Mutating a minibinder against an Algoriphagus redoxin

The target is a redoxin domain-containing protein from Algoriphagus.

Target sequence: MKETILIILLFLSITFQGFSQRIEDLSTTDVISGKVITLGEIPINKGLILISHSMECPFADMYANRLKFLISEYSSQGFAFHLINPSKEENQTPETLKTFMQESGISVPYLLDPEQEWTKYFKITKIPEVILITNGENGFEIAYRGAFDNNPQAEGSVTDRYFERAINQILKGQKPGPPQVRAMGCNVKTF

Starting binder: DEDDDDEEFAKMFAEHMISYLKWKAKRTYKEGKSPDEIKEALKDAREFFIDEVEDNFEDMRRR

A model of the two together, with the target as the first chain:
């Protein structure tokens, strides 16, 4: 009995250590620089913004100009923007993605996710989907996730800008509310 | 009203599809694809665009 309980507790301790994947240990290649990026080593002032992307997704194209605006507006205010590609499409090679980004005029890191490690960790289900990460007193937290706004197709018909509201709440020292709004976009296939 | 909203969505659907197909054509041309390969890529891109946008259509109209 006593020895059996000790063995079970040691086994559970080992398994719990295996379950404690830390957000800051997430690591992958940036196709722009060709370097490995580790999340915990990204310089974060106000926040890190991850945005799922695929050059084959029409919703990513619909948001392209709005994304350029958001990067231009908020990068100087302490937000680091990174795109991440959860797709396993043969035609989205590192070279092709780098060329796409150069032609788009967007100058931010573009992360590969070939094993979907980041996709699975953040539970990304849509393209585009925003993950806003802060590093405060309690360490890394997801402060907001989901949609940019309420109308992918018609920017002129947008009536609610969820992501900008969340950013502005953080800039005022507040927690975003609501902290999540379901994204609209291409479905991410998990493998 | 609802009829005006339907016309605006139809217009924006067409505009986005044209933009997507133009981008796809330009990219496949730059990759050195033949005219027949470009035509095939555009057929696939059109079908993918329609499928993805229609899957989200009901949700987009409600927001």
């Amino acid at each position: 009995m006593k020895e059996t309980i000790l063995i079970i507790l040691l086994f559970l301790s080992i398994t719990f250590q295996g379950f404690s994947q830390r957000i800051e240990d997430l690591s992958t290649t940036d196709v722009i620089s060709g370097k490995v990026i580790t999340l915990g080593e990204i310089p974060i002032n106000k926040g890190l913004i991850l945005i799922s992307h695929s050059m084959e997704c029409p919703f990513a194209d619909m948001y392209a100009n709005r994304l350029k605006f958001l990067i231009s507006e908020y990068s100087s205010q302490g937000f680091a923007f990174h795109l991440i590609n959860p797709s396993k499409e043969e035609n989205q090679t590192p070279e092709t993605l780098k060329t796409f980004m150069q032609e788009s005029g967007i100058s931010v890191p573009y992360l590969l996710d070939p094993e979907q490690e980041w996709t699975k960790y953040f539970k990304i289900t849509k393209i585009p989907e925003v993950i806003l990460i802060t590093n405060g007193e309690n360490g890394f937290e997801i402060a907001y996730r989901g949609a940019f706004d309420n109308n992918p197709q018609a920017e002129g018909s947008v009536t609610d800008r969820y992501f900008e509201r969340a950013i502005n709440q953080i800039l005022k020292g507040q927690k975003p509310g609501p902290p999540q709004v379901r994204a609209m976009g291409c479905n991410v296939k998990t493998f | 009203d609802e009829d005006d909203d339907d016309e605006e969505f139809a217009k924006m659907f067409a505009e986005h599809m044209i933009s997507y197909l133009k981008w796809k054509a330009k990219r496949t041309y730059k990759e050195g694809k033949s005219p027949d390969e470009i035509k095939e890529a555009l057929k696939d891109a059109r079908e993918f665009f329609i499928d993805e946008v229609e899957d989200n259509f009901e949700d987009m109209r409600r927001r």

All structures and effects on binding here are computed predictions, not measurements.

1. Q: Is F9H+H16W+Y20W+R27N a predicted gain or loss against the starting binder, our first reference?

A: Seemingly a loss, and the variant cannot be placed reliably on the target. In the reference's first helix, H16 and Y20 hydrogen-bond to the backbone of target Q153 and E56 respectively, R27 lies against target M55, and F9 grazes target Q153. Two bulky tryptophans may crowd this face, though no mutation is tested alone.

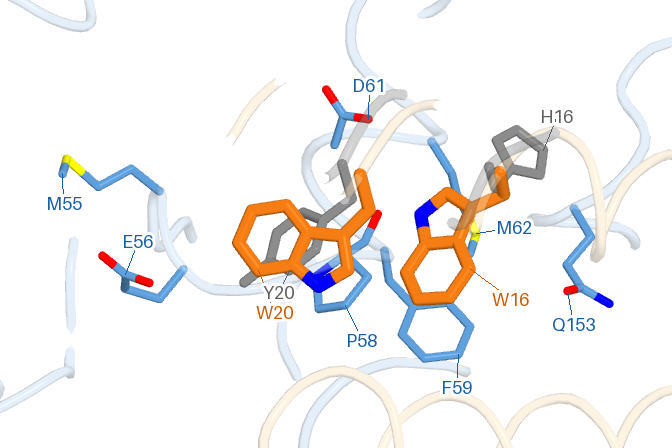
H16W and Y20W, overlaid on the earlier pose near target E56, P58, M62 and Q153, with old side chains gray, new ones orange and target residues blue. These views use one predicted model apiece and draw its polar contacts as dashes; the text counts only contacts that most of the models share.

2. Q: Say what H16N+R27T+E52M+N56L does to the modelled interaction.

A: It loosens it, leaving no dependable pose. Besides altering binder H16 and R27, it changes the second helix, where E52 touches target C186 and N56 hydrogen-bonds to the backbone of target G185. Leucine's side chain cannot make that bond, which may contribute.

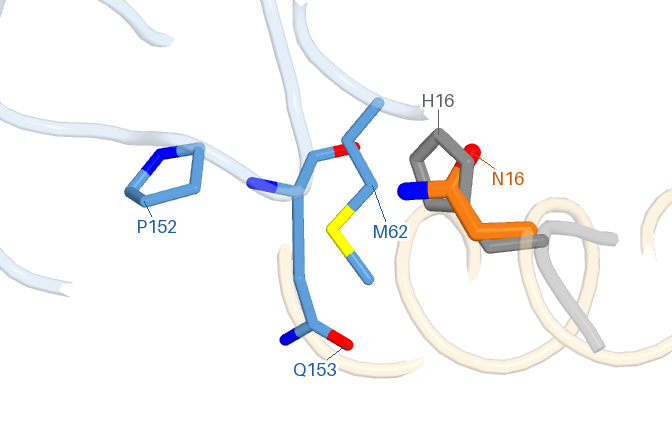
H16N, overlaid on the earlier pose beside target M62, P152 and Q153.

3. Q: What consequence does M12L have for predicted binding?

A: Binding is expected to become stronger, and this variant becomes the reference. In the first helix, L12 rests against target Q153 and A154 just as methionine does, while binder N56 loses some packing against target G185. The contacts do not explain the gain; the less flexible leucine may simply settle more readily.

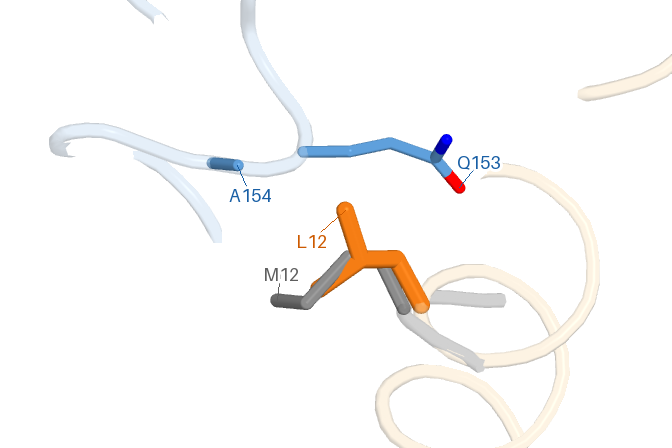
M12L beside target Q153 and A154.

4. Q: Imagine a binder differing from the reference only by R27Y+E52W+N56M+M60V. How would its computed affinity compare?

A: It would be much lower, with the binding position uncertain. In the reference, R27 forms a salt bridge with target E56, E52 and N56 hydrogen-bond to the backbone of target N187 and G185, and M60 touches target F59, Q153 and M184. Trading those polar links for greasier side chains is a plausible cause.

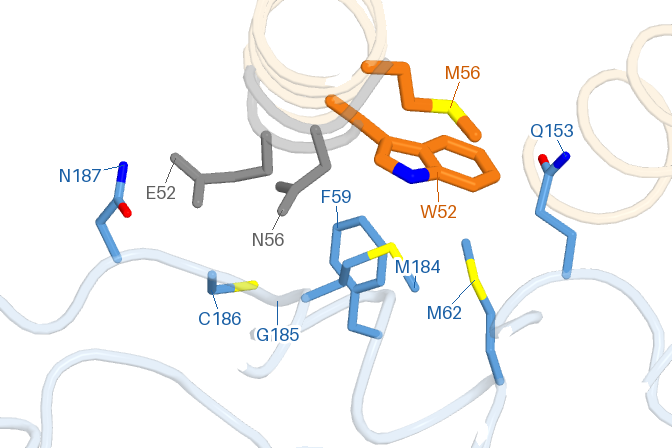
E52W and N56M, overlaid on the earlier pose near target F59 and M184 through N187.

5. Q: Would you call K22R+W23K+D59E a predicted gain or loss?

A: Seemingly a large gain, and all three mutations carry forward. In the first helix, W23 lies against target M55 and F100, whereas K23 forms a salt bridge with target D61. Binder E59 keeps the aspartate's salt bridge to target R182 and contact with M184, and position 22 has no lasting contact either way. Binder R63 also no longer sits close to the like charge of target R182. The new charge pair is an appealing explanation, but the mutations share the credit.

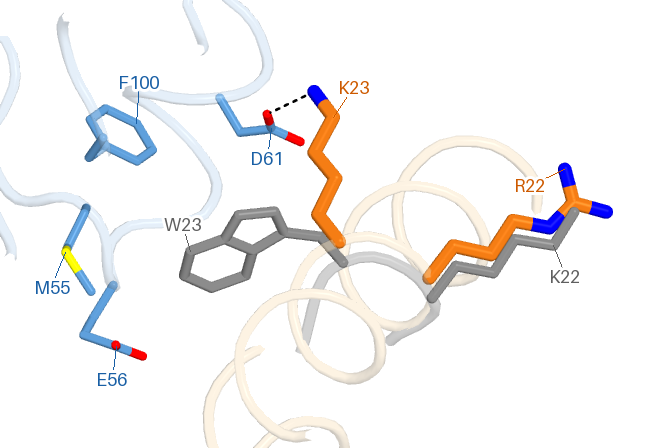
W23K and K22R, with target M55, E56, D61 and F100.

6. Q: Say what K23G+E52M+N56S+R63E does to the modelled interaction.

A: It loosens it greatly, and no trustworthy pose emerges. Glycine cannot keep the salt bridge to target D61 and tends to destabilize helices. The binder also gives up E52 and N56, which hold the target's backbone, and the terminal R63, which touches target N150, R182 and M184. Any of these could matter.

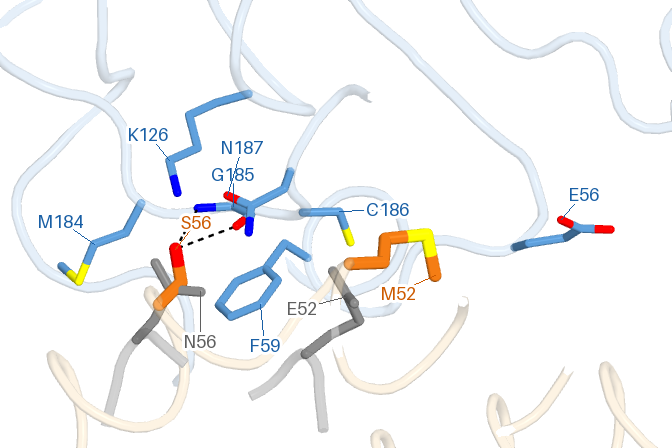
N56S and E52M, with target F59 and M184 through N187.

7. Q: What consequence does K23E have for predicted binding?

A: Binding is expected to become much weaker, with no clear placement on the target. This lone mutation replaces the lysine paired with target D61 by a negative side chain. Attraction presumably turns into repulsion, good evidence that charge matters at binder position 23.

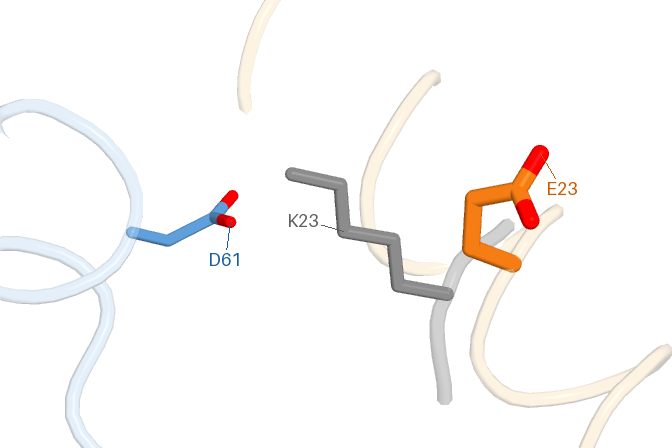
K23E, overlaid on the earlier pose beside target D61.

8. Q: Imagine the reference with Y20F+K30R+F49A+E52Q. How would its computed affinity compare?

A: It would be higher, making this the new reference. Binder F20 gives up the tyrosine's hydrogen bond but touches target C57 as well as E56 and P58. In the second helix, A49 keeps target P58 and loses M62. R30 preserves the salt bridge to target E103, and Q52 preserves the contacts with target C186 and N187. Binder K24, R27 and F48 gain contacts with target E56, M55 and C186 respectively. Trimming side chains may let the helices seat more closely, and glutamine removes a negative charge facing an acidic target, but neither effect is isolated.

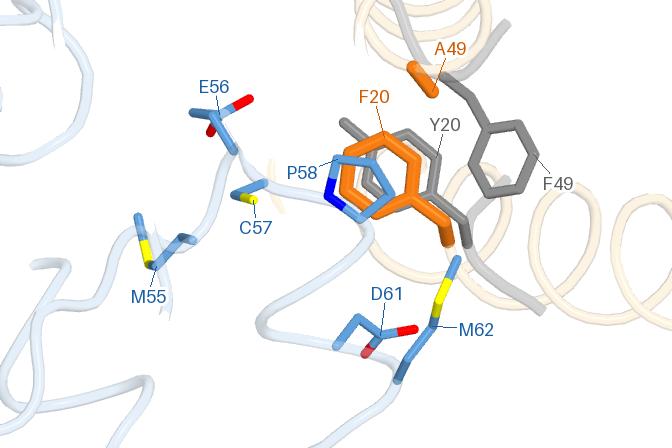
Y20F and F49A, with target E56, C57, P58 and M62.

9. Q: In your view, is R27G+R30I+F48N+Q52M a predicted gain or loss?

A: Seemingly a heavy loss, with the pose unresolved. The arginines that pair with target E56 and E103 disappear, as do the ring covering target P58 and C186 and the amide bonded to target N187. Both helices probably lose their grip at once.

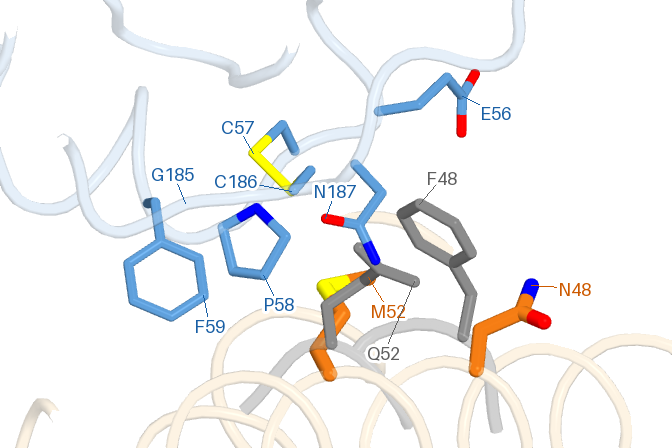
Q52M and F48N, with target P58, F59, C186 and N187.

10. Q: Say what K23H+E31R+N56A does to the modelled interaction.

A: It loosens it sharply, and the variant finds no convincing position. Histidine, shorter and mostly neutral, is likely a poor substitute for lysine opposite target D61, and alanine cannot reproduce N56's hydrogen bond to target G185. Binder E31 only brushes target N91 and T96, so it has less to lose.

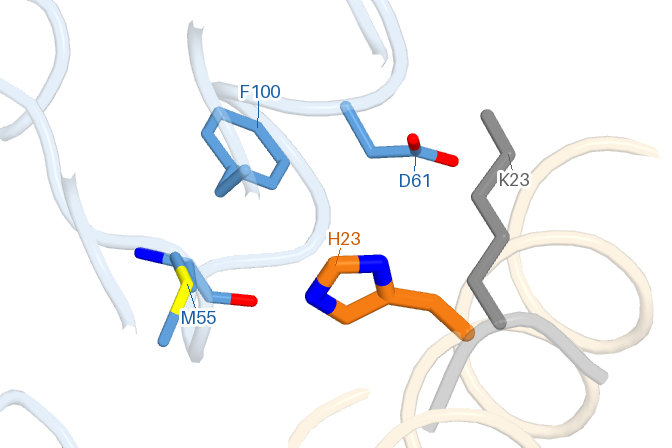
K23H, overlaid on the earlier pose near target M55, D61 and F100.

11. Q: What consequence does E31Q+K39R+R63E have for predicted binding?

A: Binding is expected to become weaker. Binder positions 31 and 39 stay marginal to the interface. E63 replaces a like-charge encounter with a salt bridge to target R182, and binder E59 gains one with target K126. However, R63's contacts with target N150, M184 and the R182 backbone go, and binder L12, E59 and M60 each lose some packing. The new salt bridges apparently fail to repay those losses.

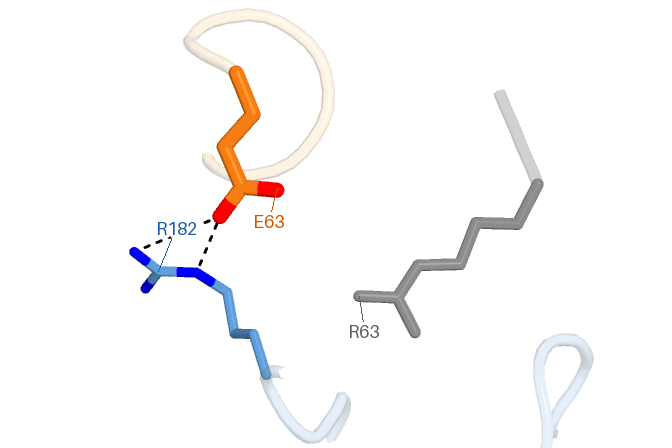
R63E beside target R182, with the old binder overlaid on the new pose.

12. Q: Imagine the reference with K24E+F48L+D55P+E59M. How would its computed affinity compare?

A: It would be far lower, and the pose is in doubt. K24E reverses a charge paired with target E56, E59M removes the partner of target R182, and F48L shrinks the side chain over target P58 and C186. D55P replaces a hydrogen-bonding partner of target N187 with a proline that may kink the second helix. Their shares cannot be separated.

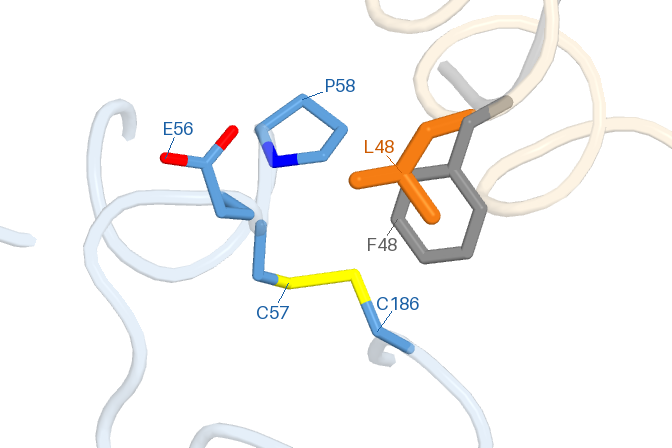
F48L, overlaid on the earlier pose near target P58 and C186.

13. Q: Is R27E+R30Y+E31L a predicted gain or loss?

A: Seemingly a large loss, without a reliable pose. Binder R27 and R30 pair with target E56 and E103; glutamate would likely repel the first, and tyrosine offers no charge to the second. With E31 only lightly engaged, the lost positive charges are the likelier cause.

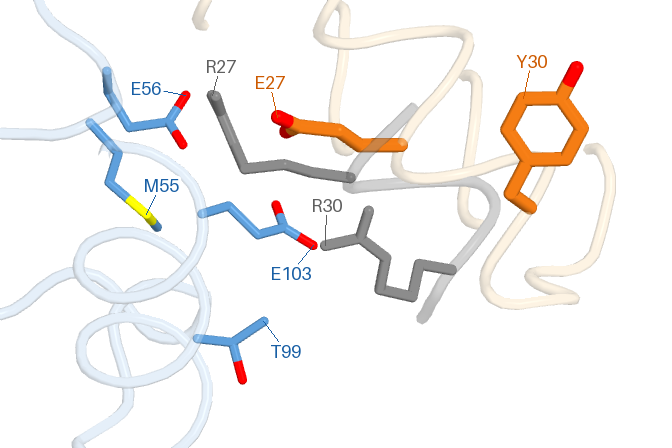
R27E and R30Y, overlaid on the earlier pose near target M55, E56, T99 and E103.

14. Q: Say what L12M+H16P+F48Y+R63Q does to the modelled interaction.

A: Nothing notable; the interaction holds, and the reference stays. Binder Y48 covers target P58 and C186 as phenylalanine does, and P16 still touches target M62 and Q153 without histidine's hydrogen bond. M12 only skims target Q153, Q63 disengages, and binder R27 loses its salt bridge. New contacts from binder F13, F20 and R27 to target Q153, D61 and F100 respectively may compensate.

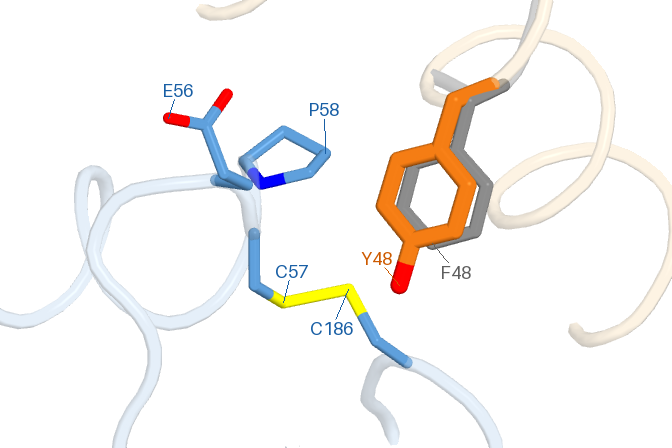
F48Y, with target E56, C57, P58 and C186.

15. Q: What consequence does Q52L+M60K+R63W have for predicted binding?

A: Binding is expected to become much weaker. Binder L52 touches target P58, F59 and C186 but lacks the hydrogen bond to N187, and neither K60 nor W63 keeps a stable contact. The first helix gains some packing, but R27 loses its salt bridge to target E56. Since round 14 tolerates a disengaged position 63, the lost hydrogen bond and M60's lost packing around target M184 are the stronger suspects.

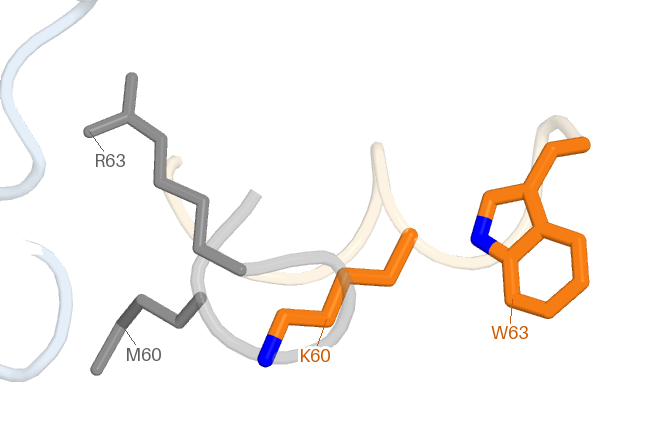
R63W and M60K, with the old binder overlaid on the new pose and no target residue near enough to draw.

The best design is the round 8 variant, carrying M12L+Y20F+K22R+W23K+K30R+F49A+E52Q+D59E. It has a confidently modelled interface and is predicted to bind far better than the starting binder.

Final binder: DEDDDDEEFAKLFAEHMISFLRKKAKRTYREGKSPDEIKEALKDAREFAIDQVEDNFEEMRRR

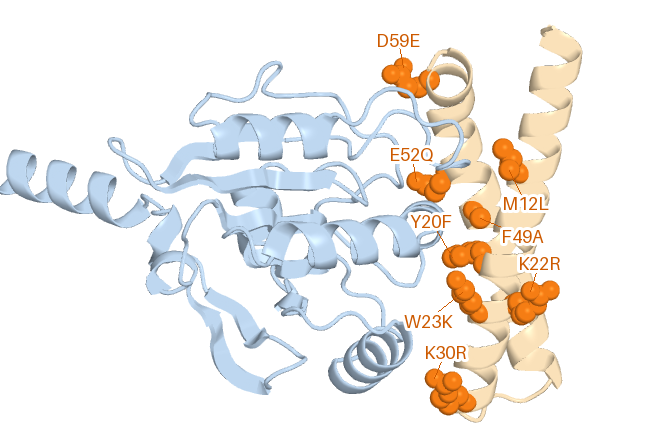
The final complex, with the target pale blue, the binder pale orange and side chains that differ from the start as orange spheres.

The predictions favor a positive face on the binder's first helix: K23 opposite target D61, K24 and R27 near target E56, and R30 opposite target E103. Only position 23 is tested alone. They also favor leucine at binder position 12 beside target Q153, and aromatic rings at 20 and 48 around target P58, with alanine sufficient at 49.

Along the second helix, the favored design uses polar Q52, D55 and N56 to hydrogen-bond with target N187 and G185, E59 to pair with target R182, and hydrophobic M60 against target F59 and M184. Binder H16 and R63 make contacts but appear replaceable in some combinations. The predictions argue against acidic residues at binder position 23 and, from combined mutations only, against acids at 24 and 27, hydrophobic replacements at 52 and 56, and giving up packing merely to add a salt bridge.